User: The target is a probable molybdenum cofactor guanylyltransferase from a Bacteroidales bacterium.

Target sequence: MQQVTLAILAGGKSSRLGGIDKALITVDGIALISRIYNTFNGEVSEVIVISNNGNRYPVEAKIFPDIVKNCGPLGGIHSALANASNSTVFIVSVDMPFANKDIYLQLLNLFFQVNAEIVVPQHGNYIEPLFGIYSKSLETRVSDILSDRQGHPVLALLNQSNTHFLQLPDDYPTRMWFYNINTPDDLKALEL

Starting minibinder: MESFEDVLKKALFTDDKEKRRYWLEILLEQLFRNSDIIEIILKLDEEDKKKFIEILESYMKESDKAIDRVQLYLIIKDIKQ

The two are predicted to dock like this:
Amino acid sequence: MQQVTLAILAGGKSSRLGGIDKALITVDGIALISRIYNTFNGEVSEVIVISNNGNRYPVEAKIFPDIVKNCGPLGGIHSALANASNSTVFIVSVDMPFANKDIYLQLLNLFFQVNAEIVVPQHGNYIEPLFGIYSKSLETRVSDILSDRQGHPVLALLNQSNTHFLQLPDDYPTRMWFYNINTPDDLKALEL
Amino acid sequence: MESFEDVLKKALFTDDKEKRRYWLEILLEQLFRNSDIIEIILKLDEEDKKKFIEILESYMKESDKAIDRVQLYLIIKDIKQ
């Protein structure tokens, strides 16, 4: 078993939905953060949570805030890489209630096979950077990108790194695995 | 073996709820195996598209798991564009 840190990104601008911490909203009776934890905990050696809310979560994991505040997802990635104990870091947004374990295993295999710094899925024209394997060695590179104290897209890091893409079909099952809850309407489609 | 077009016609025009559900489940299985065949649904006239959306929405309300509902939601979005 590879030594991997799972970093669950639970903080940031879209961390709340209708005044509620999004990580604690339930789908089929299970909190979003618990769904991610339950899916991957048996496949990793460490779990950490990146959150700026001060909340506690129903998972067994250390909680860290963003080190560089108010910089969007790269701020979360930076904190994940800085606080991870392992050199291989699996970064997952809490927004993905149906995140898929087999895809994670494929990313991990590709990461070592090609000696990548980053591996993320690609399906059609979509890239999923918040479901990806990142080398902890990128910490200083992310810090440099964030040195202007402004938010930058995750693509900025990908473009400056040895990034490889796991090719997936652009079909309905794949789009479902990467479904994101960003708005009340996204959540409403899931509830009946 | 029935074609996707034959199954689609049966799902659209069968009045009995349980028979319609049977055909719809076959249709969805074919669509999940080869999502490119959505193009056949997209070529329906607007009246038939609206009817198919209503059928999918009714089936979605009966689905017990959110994962199944999101797959139907994604299909509906493509039909509506």
């Amino acid at each position: 078993m590879q030594q991997v840190t799972l970093a669950i990104l639970a903080g940031g601008k879209s961390s709340r939905l209708g005044g509620i911490d999004k990580a604690l909203i339930t789908v089929d009776g299970i909190a979003l953060i618990s769904r991610i934890y339950n899916t991957f905990n048996g496949e990793v050696s460490e779990v950490i949570v990146i959150s700026n809310n001060g909340n506690r979560y129903p998972v067994e994991a250390k909680i860290f805030p963003d080190i560089v505040k108010n910089c969007g997802p790269l701020g979360g990635i930076h904190s994940a890489l800085a606080n991870a104990s392992n050199s291989t870091v699996f970064i997952v947004s809490v927004d993905m209630p149906f995140a898929n374990k087999d895809i994670y295993l494929q990313l991990l295999n590709l990461f070592f096979q090609v000696n990548a710094e980053i591996v993320v899925p690609q399906h059609g024209n979509y890239i999923e950077p918040l479901f990806g394997i990142y080398s902890k060695s990128l910490e200083t590179r992310v810090s440099d990108i964030l040195s202007d104290r402004q938010g930058h897209p995750v693509l900025a890091l990908l473009n400056q790194s040895n990034t490889h893409f796991l090719q997936l079909p652009d079909d309905y099952p794949t789009r479902m695995w990467f479904y994101n809850i960003n708005t009340p309407d996204d959540l409403k489609a899931l509830e009946l | 073996m029935e074609s996707f077009e034959d199954v689609l016609k049966k799902a659209l025009f069968t009045d009995d709820k349980e028979k319609r559900r049977y055909w719809l489940e076959i249709l969805l299985e074919q669509l999940f195996r080869n999502s490119d065949i959505i193009e056949i649904i997209l070529k329906l006239d607007e009246e038939d598209k609206k009817k198919f959306i209503e059928i999918l929405e009714s089936y979605m309300k009966e689905s017990d798991k959110a994962i199944d509902r999101v797959q139907l939601y994604l299909i509906i979005k493509d039909i509506k564009q």

Reply: Every structure and effect I describe is a computed prediction, not a measurement.

User: What are the binder substitutions serine 35 to tyrosine, lysine 61 to tryptophan and lysine 65 to asparagine likely to do to binding?

Reply: Likely diminish it greatly. Binder Ser35 rests against target Asp171 and Tyr172 and hydrogen-bonds to the latter's backbone, while the lysines make little or no contact. A bulky tyrosine may not fit there, but this design has no reliable bound structure to confirm that.

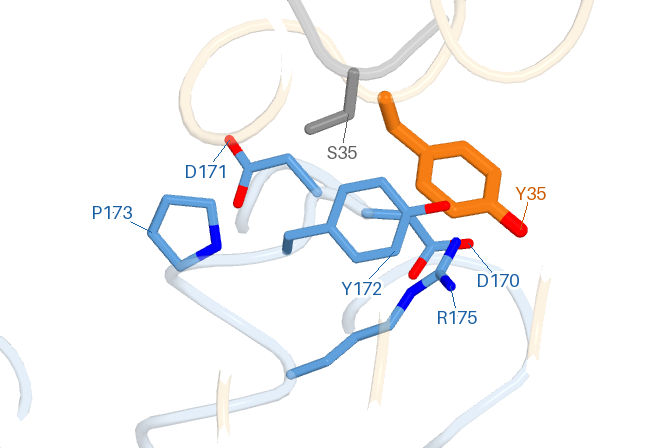
Serine 35 to tyrosine, overlaid on the parent's pose near target Asp171 and Tyr172, with the old side chain gray, the new one orange and target residues blue. Each close-up shows one of several predicted models, with close polar atoms joined by dashes; the text goes by what most predictions agree on, which may be fewer bonds.

User: Does changing isoleucine 38 to leucine and lysine 61 to phenylalanine weaken or strengthen binding?

Reply: Weakens it sharply, the prediction says. Binder Ile38, in helix 3, packs against target Tyr172, which leucine only grazes. Binder Ser35 also shifts its hydrogen bond from the backbone of target Tyr172 to that of Asp170. Position 61 makes no lasting contact either way, so leucine's different branching is the likelier cause.

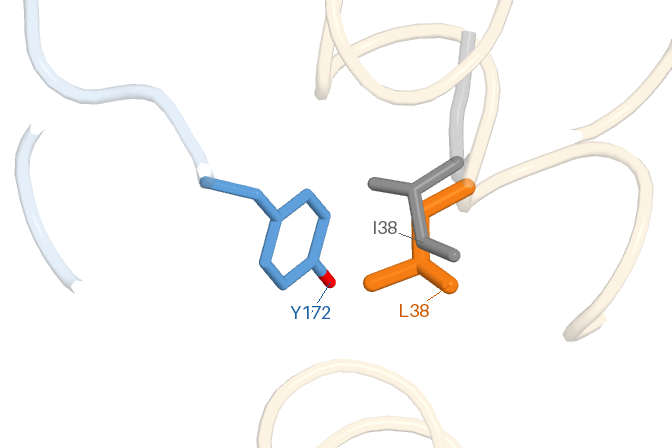
Isoleucine 38 to leucine, beside target Tyr172.

User: Does isoleucine 38 to leucine with glutamine 71 to aspartate impair binding?

Reply: Yes, predicted binding is severely impaired. Binder Gln71, in helix 5, lies against target Met176, where a charged aspartate may be costly to bury. The new contacts are uncertain, and Leu38 could also be responsible.

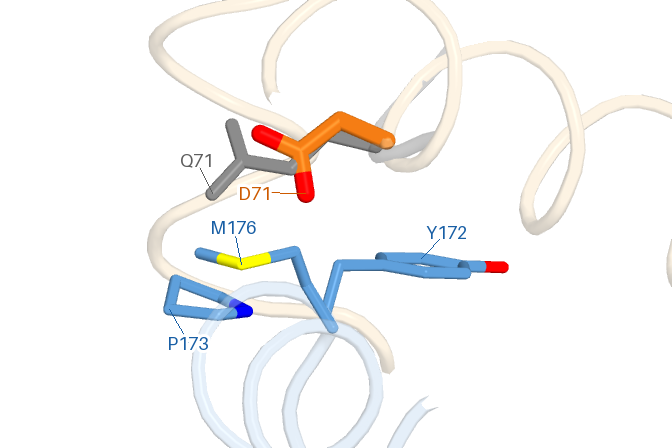
Glutamine 71 to aspartate, near target Tyr172, Pro173 and Met176.

User: How do alanine 66 to glutamate, isoleucine 67 to phenylalanine and aspartate 78 to glutamate change affinity?

Reply: They lower predicted affinity. Binder Ala66 touches target Phe98 and Leu190, and its backbone hydrogen-bonds to target Asp28. Glutamate gains a salt bridge to target Arg35, but loses that hydrogen bond and brings negative charge close to Asp28, which may repel it. Binder residue 67 loses target Phe98, while Glu78 keeps aspartate's hydrogen bond to target Tyr172 and salt bridge to target Arg175.

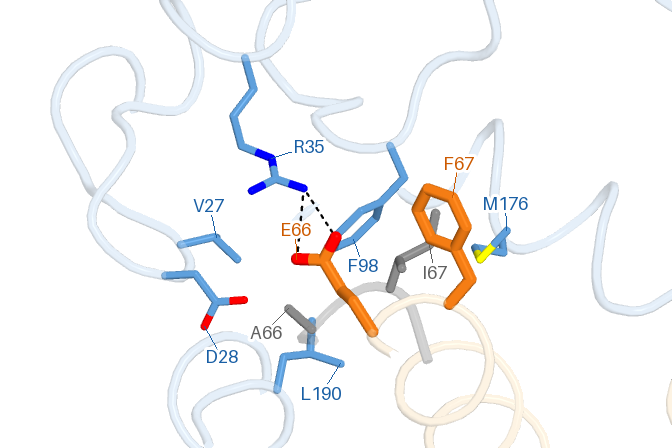
Alanine 66 to glutamate and isoleucine 67 to phenylalanine, with target Asp28, Arg35, Phe98 and Met176.

User: What would you expect from methionine 60 to glutamate, valine 70 to isoleucine and leucine 74 to asparagine?

Reply: Expect much weaker binding. Binder Val70 sits among target Phe98, Met176, Tyr179 and Leu190, and binder Leu74 meets target Tyr172, Arg175 and Met176. The binder's Met60 is peripheral. Polar asparagine probably suits this greasy patch poorly, though no dependable pose emerges and the substitutions can't be separated.

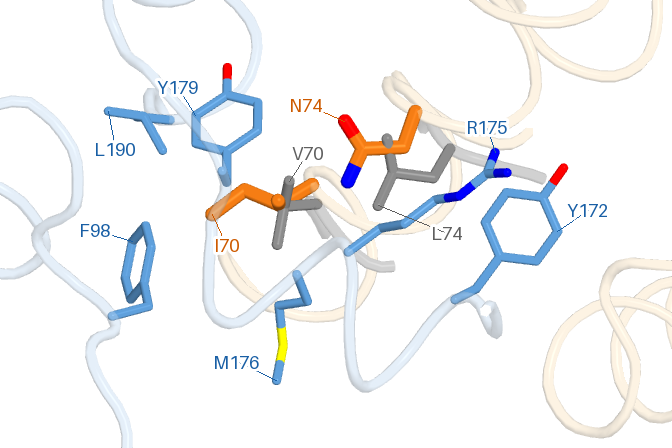
Valine 70 to isoleucine and leucine 74 to asparagine, facing target Phe98, Tyr172, Met176 and Tyr179.

User: What's your best estimate of whether alanine 66 to valine with glutamine 71 to aspartate strengthens, weakens or preserves binding?

Reply: Weakens it greatly, by this estimate. The binder's placement becomes uncertain. Its Asp71 again accompanies a large drop, consistent with charge being unwelcome beside target Met176, but valine might also crowd alanine's place by target Phe98.

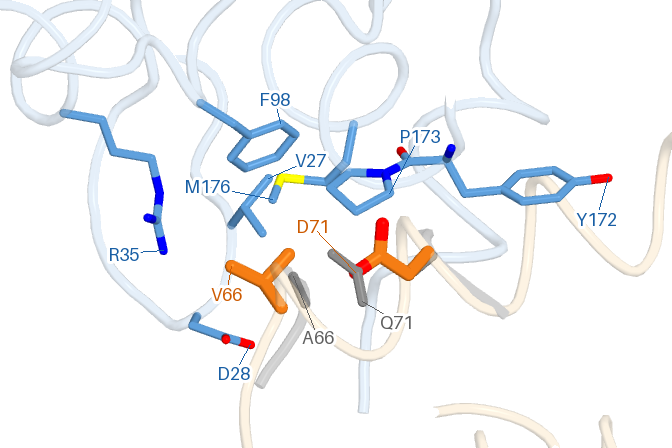
Alanine 66 to valine and glutamine 71 to aspartate, near target Asp28, Phe98 and Met176.

User: What are lysine 61 to tyrosine and leucine 74 to alanine likely to do to binding?

Reply: Likely diminish it a great deal. No convincing complex is predicted. Since binder Lys61 has no stable target contact, I suspect position 74, where alanine would be too short to replace leucine's packing against target Tyr172, Arg175 and Met176.

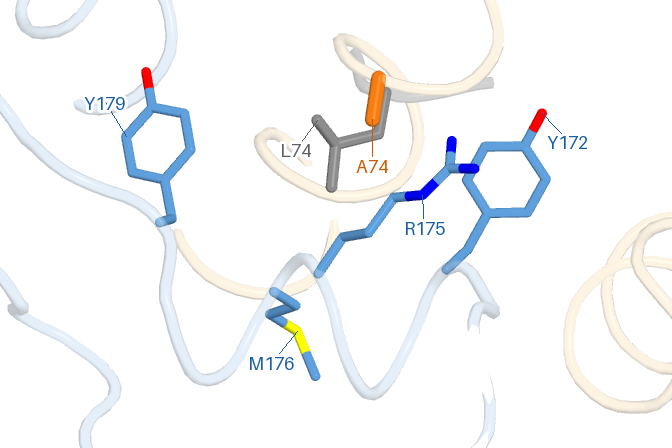
Leucine 74 to alanine, opposite target Tyr172, Arg175 and Met176.

User: Do lysine 65 to glutamine, alanine 66 to lysine and isoleucine 67 to valine weaken or strengthen binding?

Reply: They weaken modelled binding substantially. Binder Lys66 forms a salt bridge with target Asp28, but the backbone hydrogen bond goes, and the shorter Val67 no longer reaches target Phe98. Binder Ile38 also loses its packing against target Tyr172. The new charge pair apparently can't replace a close fit.

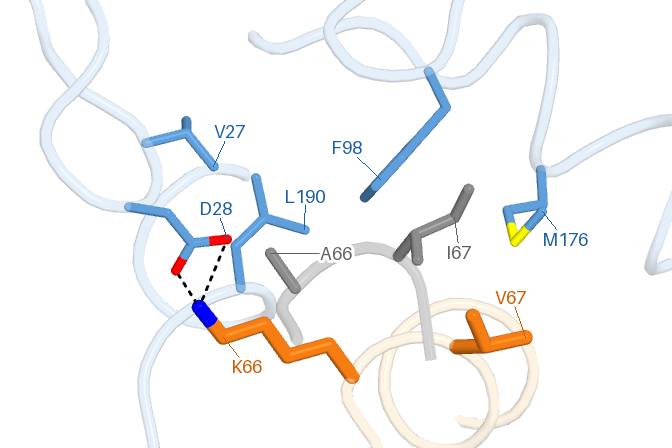
Alanine 66 to lysine and isoleucine 67 to valine, by target Asp28, Phe98 and Met176.

User: Do lysine 51 to arginine and valine 70 to leucine impair binding?

Reply: No, predicted binding improves, and this design becomes the parent sequence. Like valine, binder Leu70 contacts target Phe98, Met176, Tyr179 and Leu190, but its extra carbon may fill that hydrophobic pocket better. Binder Phe32 gains target Pro173, while binder Leu31 and Tyr73 lose target Tyr172 and Tyr179, respectively. Position 51 stays off the interface, although a contribution from it can't be excluded.

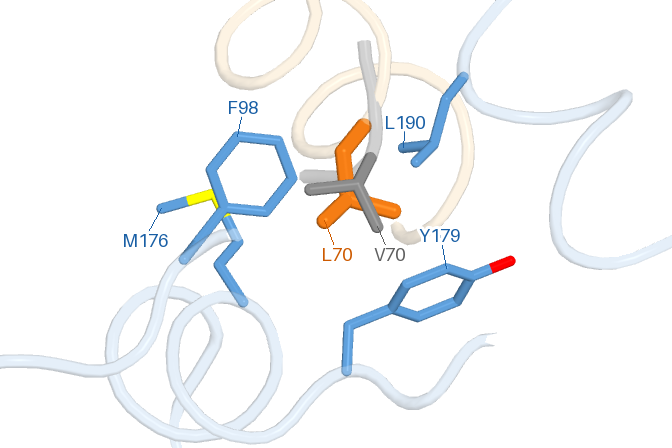
Valine 70 to leucine, among target Phe98, Met176, Tyr179 and Leu190.

User: How do arginine 69 to lysine, leucine 72 to isoleucine and tyrosine 73 to serine change affinity?

Reply: They are predicted to lower it steeply. Binder Arg69 forms a salt bridge with target Asp28, hydrogen-bonds to target Leu190's backbone and touches target Leu192. Lysine, lacking arginine's broad guanidinium group, trades all this for pairing with target Glu191, which may explain the drop. Binder Ser73 still meets target Ala189, and position 72 has no regular target contact.

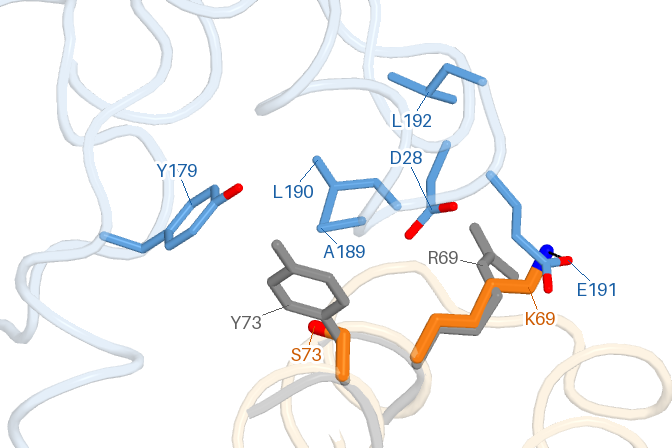
Arginine 69 to lysine and tyrosine 73 to serine, with target Asp28, Ala189, Leu190 and Glu191.

User: What would you expect if isoleucine 67 to phenylalanine and arginine 69 to tyrosine were applied?

Reply: Expect far weaker binding. Tyrosine cannot reproduce binder Arg69's salt bridge to target Asp28, and a rigid ring at 67 may fit poorly against target Phe98 and Met176. Both ideas rest on the parent's contacts, because this design's pose is unreliable.

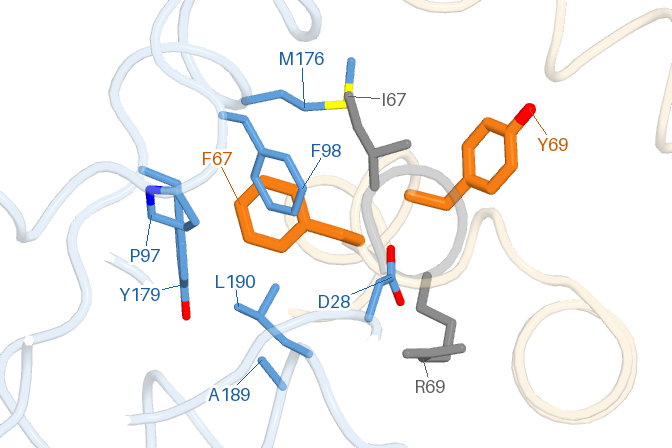
Isoleucine 67 to phenylalanine and arginine 69 to tyrosine, overlaid on the parent's pose near target Asp28, Phe98 and Met176.

User: Could you estimate whether phenylalanine 32 to methionine with leucine 70 to valine strengthens, weakens or preserves binding?

Reply: Roughly preserves it, by this estimate, so the parent sequence stays. Both positions lose target Met176, but binder Met32 picks up target Tyr172 and binder Tyr73 regains target Tyr179. These changes may offset each other.

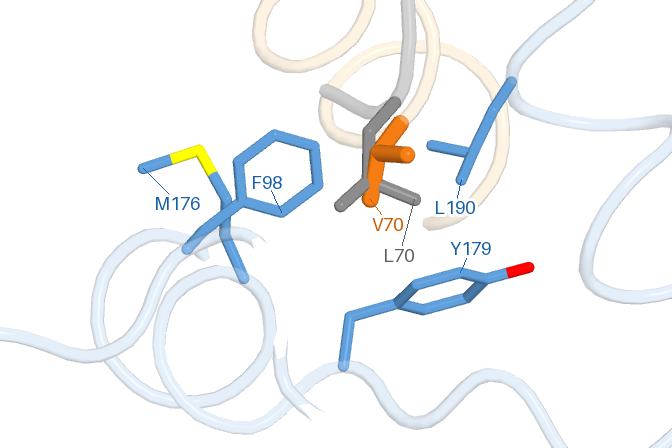
Leucine 70 to valine, among target Phe98, Met176, Tyr179 and Leu190.

User: What are alanine 66 to leucine and leucine 70 to phenylalanine likely to do to binding?

Reply: Likely diminish it severely. Binder Phe70 reaches target Ile181 and Ala189 but leaves Met176, and binder Leu66 lacks the backbone hydrogen bond to target Asp28. Farther off, binder Phe32 and Ser35 change partners, suggesting that the added bulk shifts the whole binder.

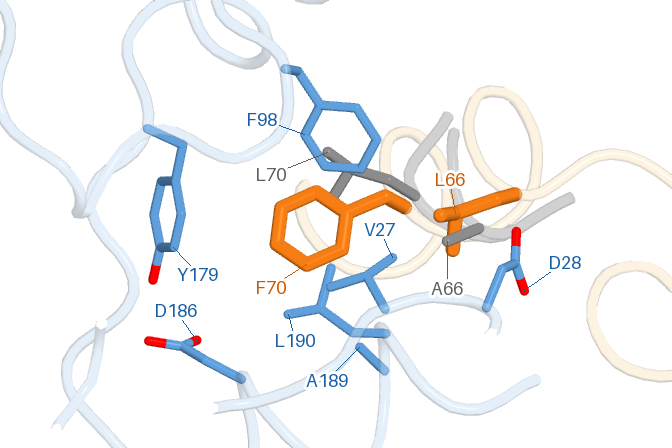
Leucine 70 to phenylalanine and alanine 66 to leucine, near target Asp28, Phe98, Tyr179 and Leu190.

User: Do lysine 65 to threonine, glutamine 71 to leucine and isoleucine 75 to valine weaken or strengthen binding?

Reply: They strengthen predicted binding, and all three enter the parent sequence. Where binder Gln71 now only brushes target Met176, leucine packs against both Met176 and Tyr172. A nonpolar side chain plausibly suits that surface better, though its effect isn't isolated. Binder Val75 keeps the contact with target Tyr172, and Thr65, like lysine, only skims target Asp28.

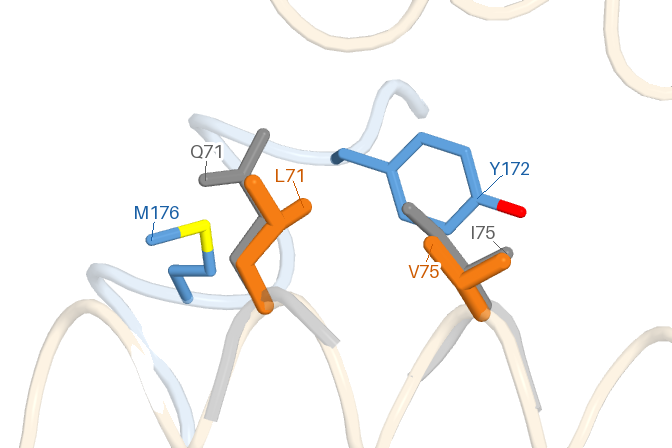
Glutamine 71 to leucine and isoleucine 75 to valine, beside target Tyr172 and Met176.

User: Do leucine 31 to methionine, phenylalanine 32 to aspartate and isoleucine 38 to leucine impair binding?

Reply: Yes, computed binding is heavily impaired. Binder Phe32, in helix 2, covers target Pro173 and Met176, whereas aspartate hardly reaches Pro173. Binder Met31 makes only glancing contact and Leu38 retains target Tyr172, but binder Ser35 loses its packing and hydrogen bond. Swapping a ring for a charge on this nonpolar surface is a plausible cause.

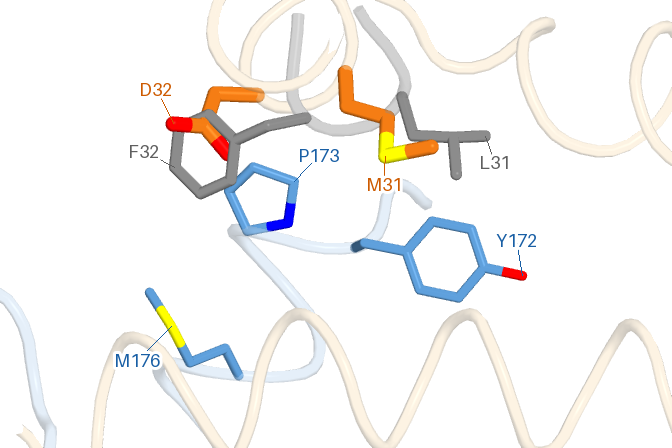
Phenylalanine 32 to aspartate and leucine 31 to methionine, near target Tyr172, Pro173 and Met176.

User: How do phenylalanine 32 to tyrosine and isoleucine 67 to alanine change affinity?

Reply: They are expected to lower it greatly. Binder Ala67 still touches target Phe98 and Met176, but offers much less hydrophobic surface. Binder residues 32, 35 and 71 lose target Pro173, Tyr172 and Met176, respectively. Removing isoleucine's bulk may loosen the interface, though this design alone can't assign the cause.

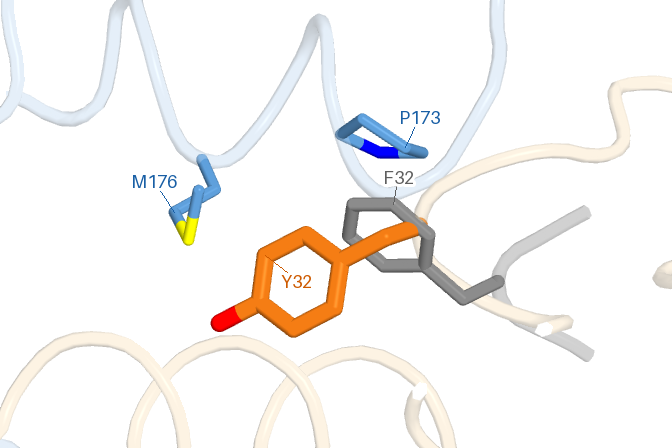
Phenylalanine 32 to tyrosine, beside target Pro173 and Met176.

User: What would you expect from serine 35 to alanine, leucine 71 to isoleucine and leucine 74 to alanine?

Reply: Expect a large loss of binding. Binder Ala35 has no hydroxyl to offer target Tyr172's backbone, Ala74 again removes central hydrophobic bulk from the binder, and isoleucine changes the shape facing target Met176. Without a trustworthy pose, any of these could matter.

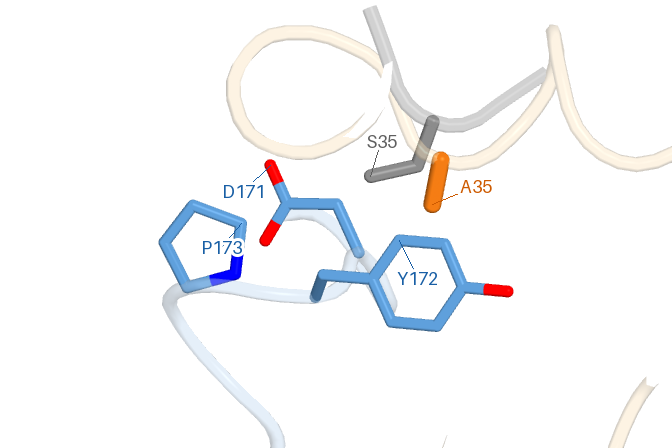
Serine 35 to alanine, overlaid on the parent's pose by target Asp171, Tyr172 and Pro173.

User: What's your best estimate of whether phenylalanine 32 to tyrosine with leucine 72 to isoleucine strengthens, weakens or preserves binding?

Reply: Strengthens, by this estimate, and both join the parent sequence. Binder Tyr32 keeps phenylalanine's contacts with target Pro173 and Met176, binder Ile72 stays off the interface, and binder Leu31 regains target Tyr172. These contacts don't clearly explain the gain. Each substitution also appears in an earlier design that fares far worse, which points to the accompanying changes there.

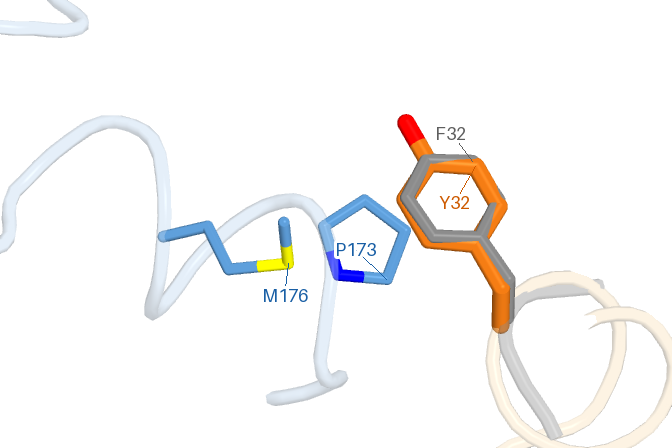
Phenylalanine 32 to tyrosine, with target Pro173 and Met176.

User: Which design is best overall?

Reply: That last one, which is predicted to bind far better than the start: MESFEDVLKKALFTDDKEKRRYWLEILLEQLYRNSDIIEIILKLDEEDKKRFIEILESYMKESDTAIDRLLIYLVIKDIKQ

It carries phenylalanine 32 to tyrosine, lysine 51 to arginine, lysine 65 to threonine, valine 70 to leucine, glutamine 71 to leucine, leucine 72 to isoleucine and isoleucine 75 to valine. Its interface is modelled with confidence.

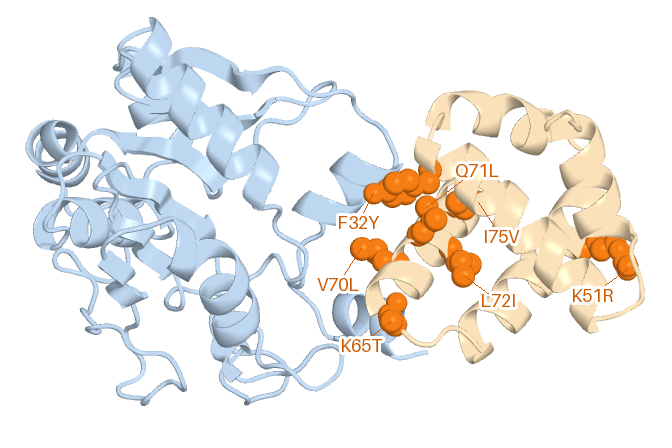
The final complex, with the target pale blue, the binder pale orange and side chains that differ from the start as orange spheres.

User: What does this target want from a binder?

Reply: The predictions favor a helix of medium-sized aliphatic side chains, here Ile67, Leu70, Leu71, Leu74 and Val75, laid across target Phe98, Tyr172, Met176, Tyr179 and Leu190. Alongside it, they favor an aromatic residue at binder position 32 over target Pro173 and Met176, and isoleucine at 38 against target Tyr172.

The better designs also keep polar anchors around that patch. Binder Ser35 bonds to target Tyr172's backbone, a small Ala66 presents its own backbone to target Asp28, binder Arg69 spans target Asp28 and Leu190, and binder Asp78 engages target Tyr172 and Arg175.

Because the substitutions come in groups, individual preferences remain inferences. Still, the predictions argue against aspartate at binder positions 32 or 71, larger residues at 66, phenylalanine at 67 or 70, smaller residues at 67, small or polar ones at 74, and replacing Ser35 or Arg69.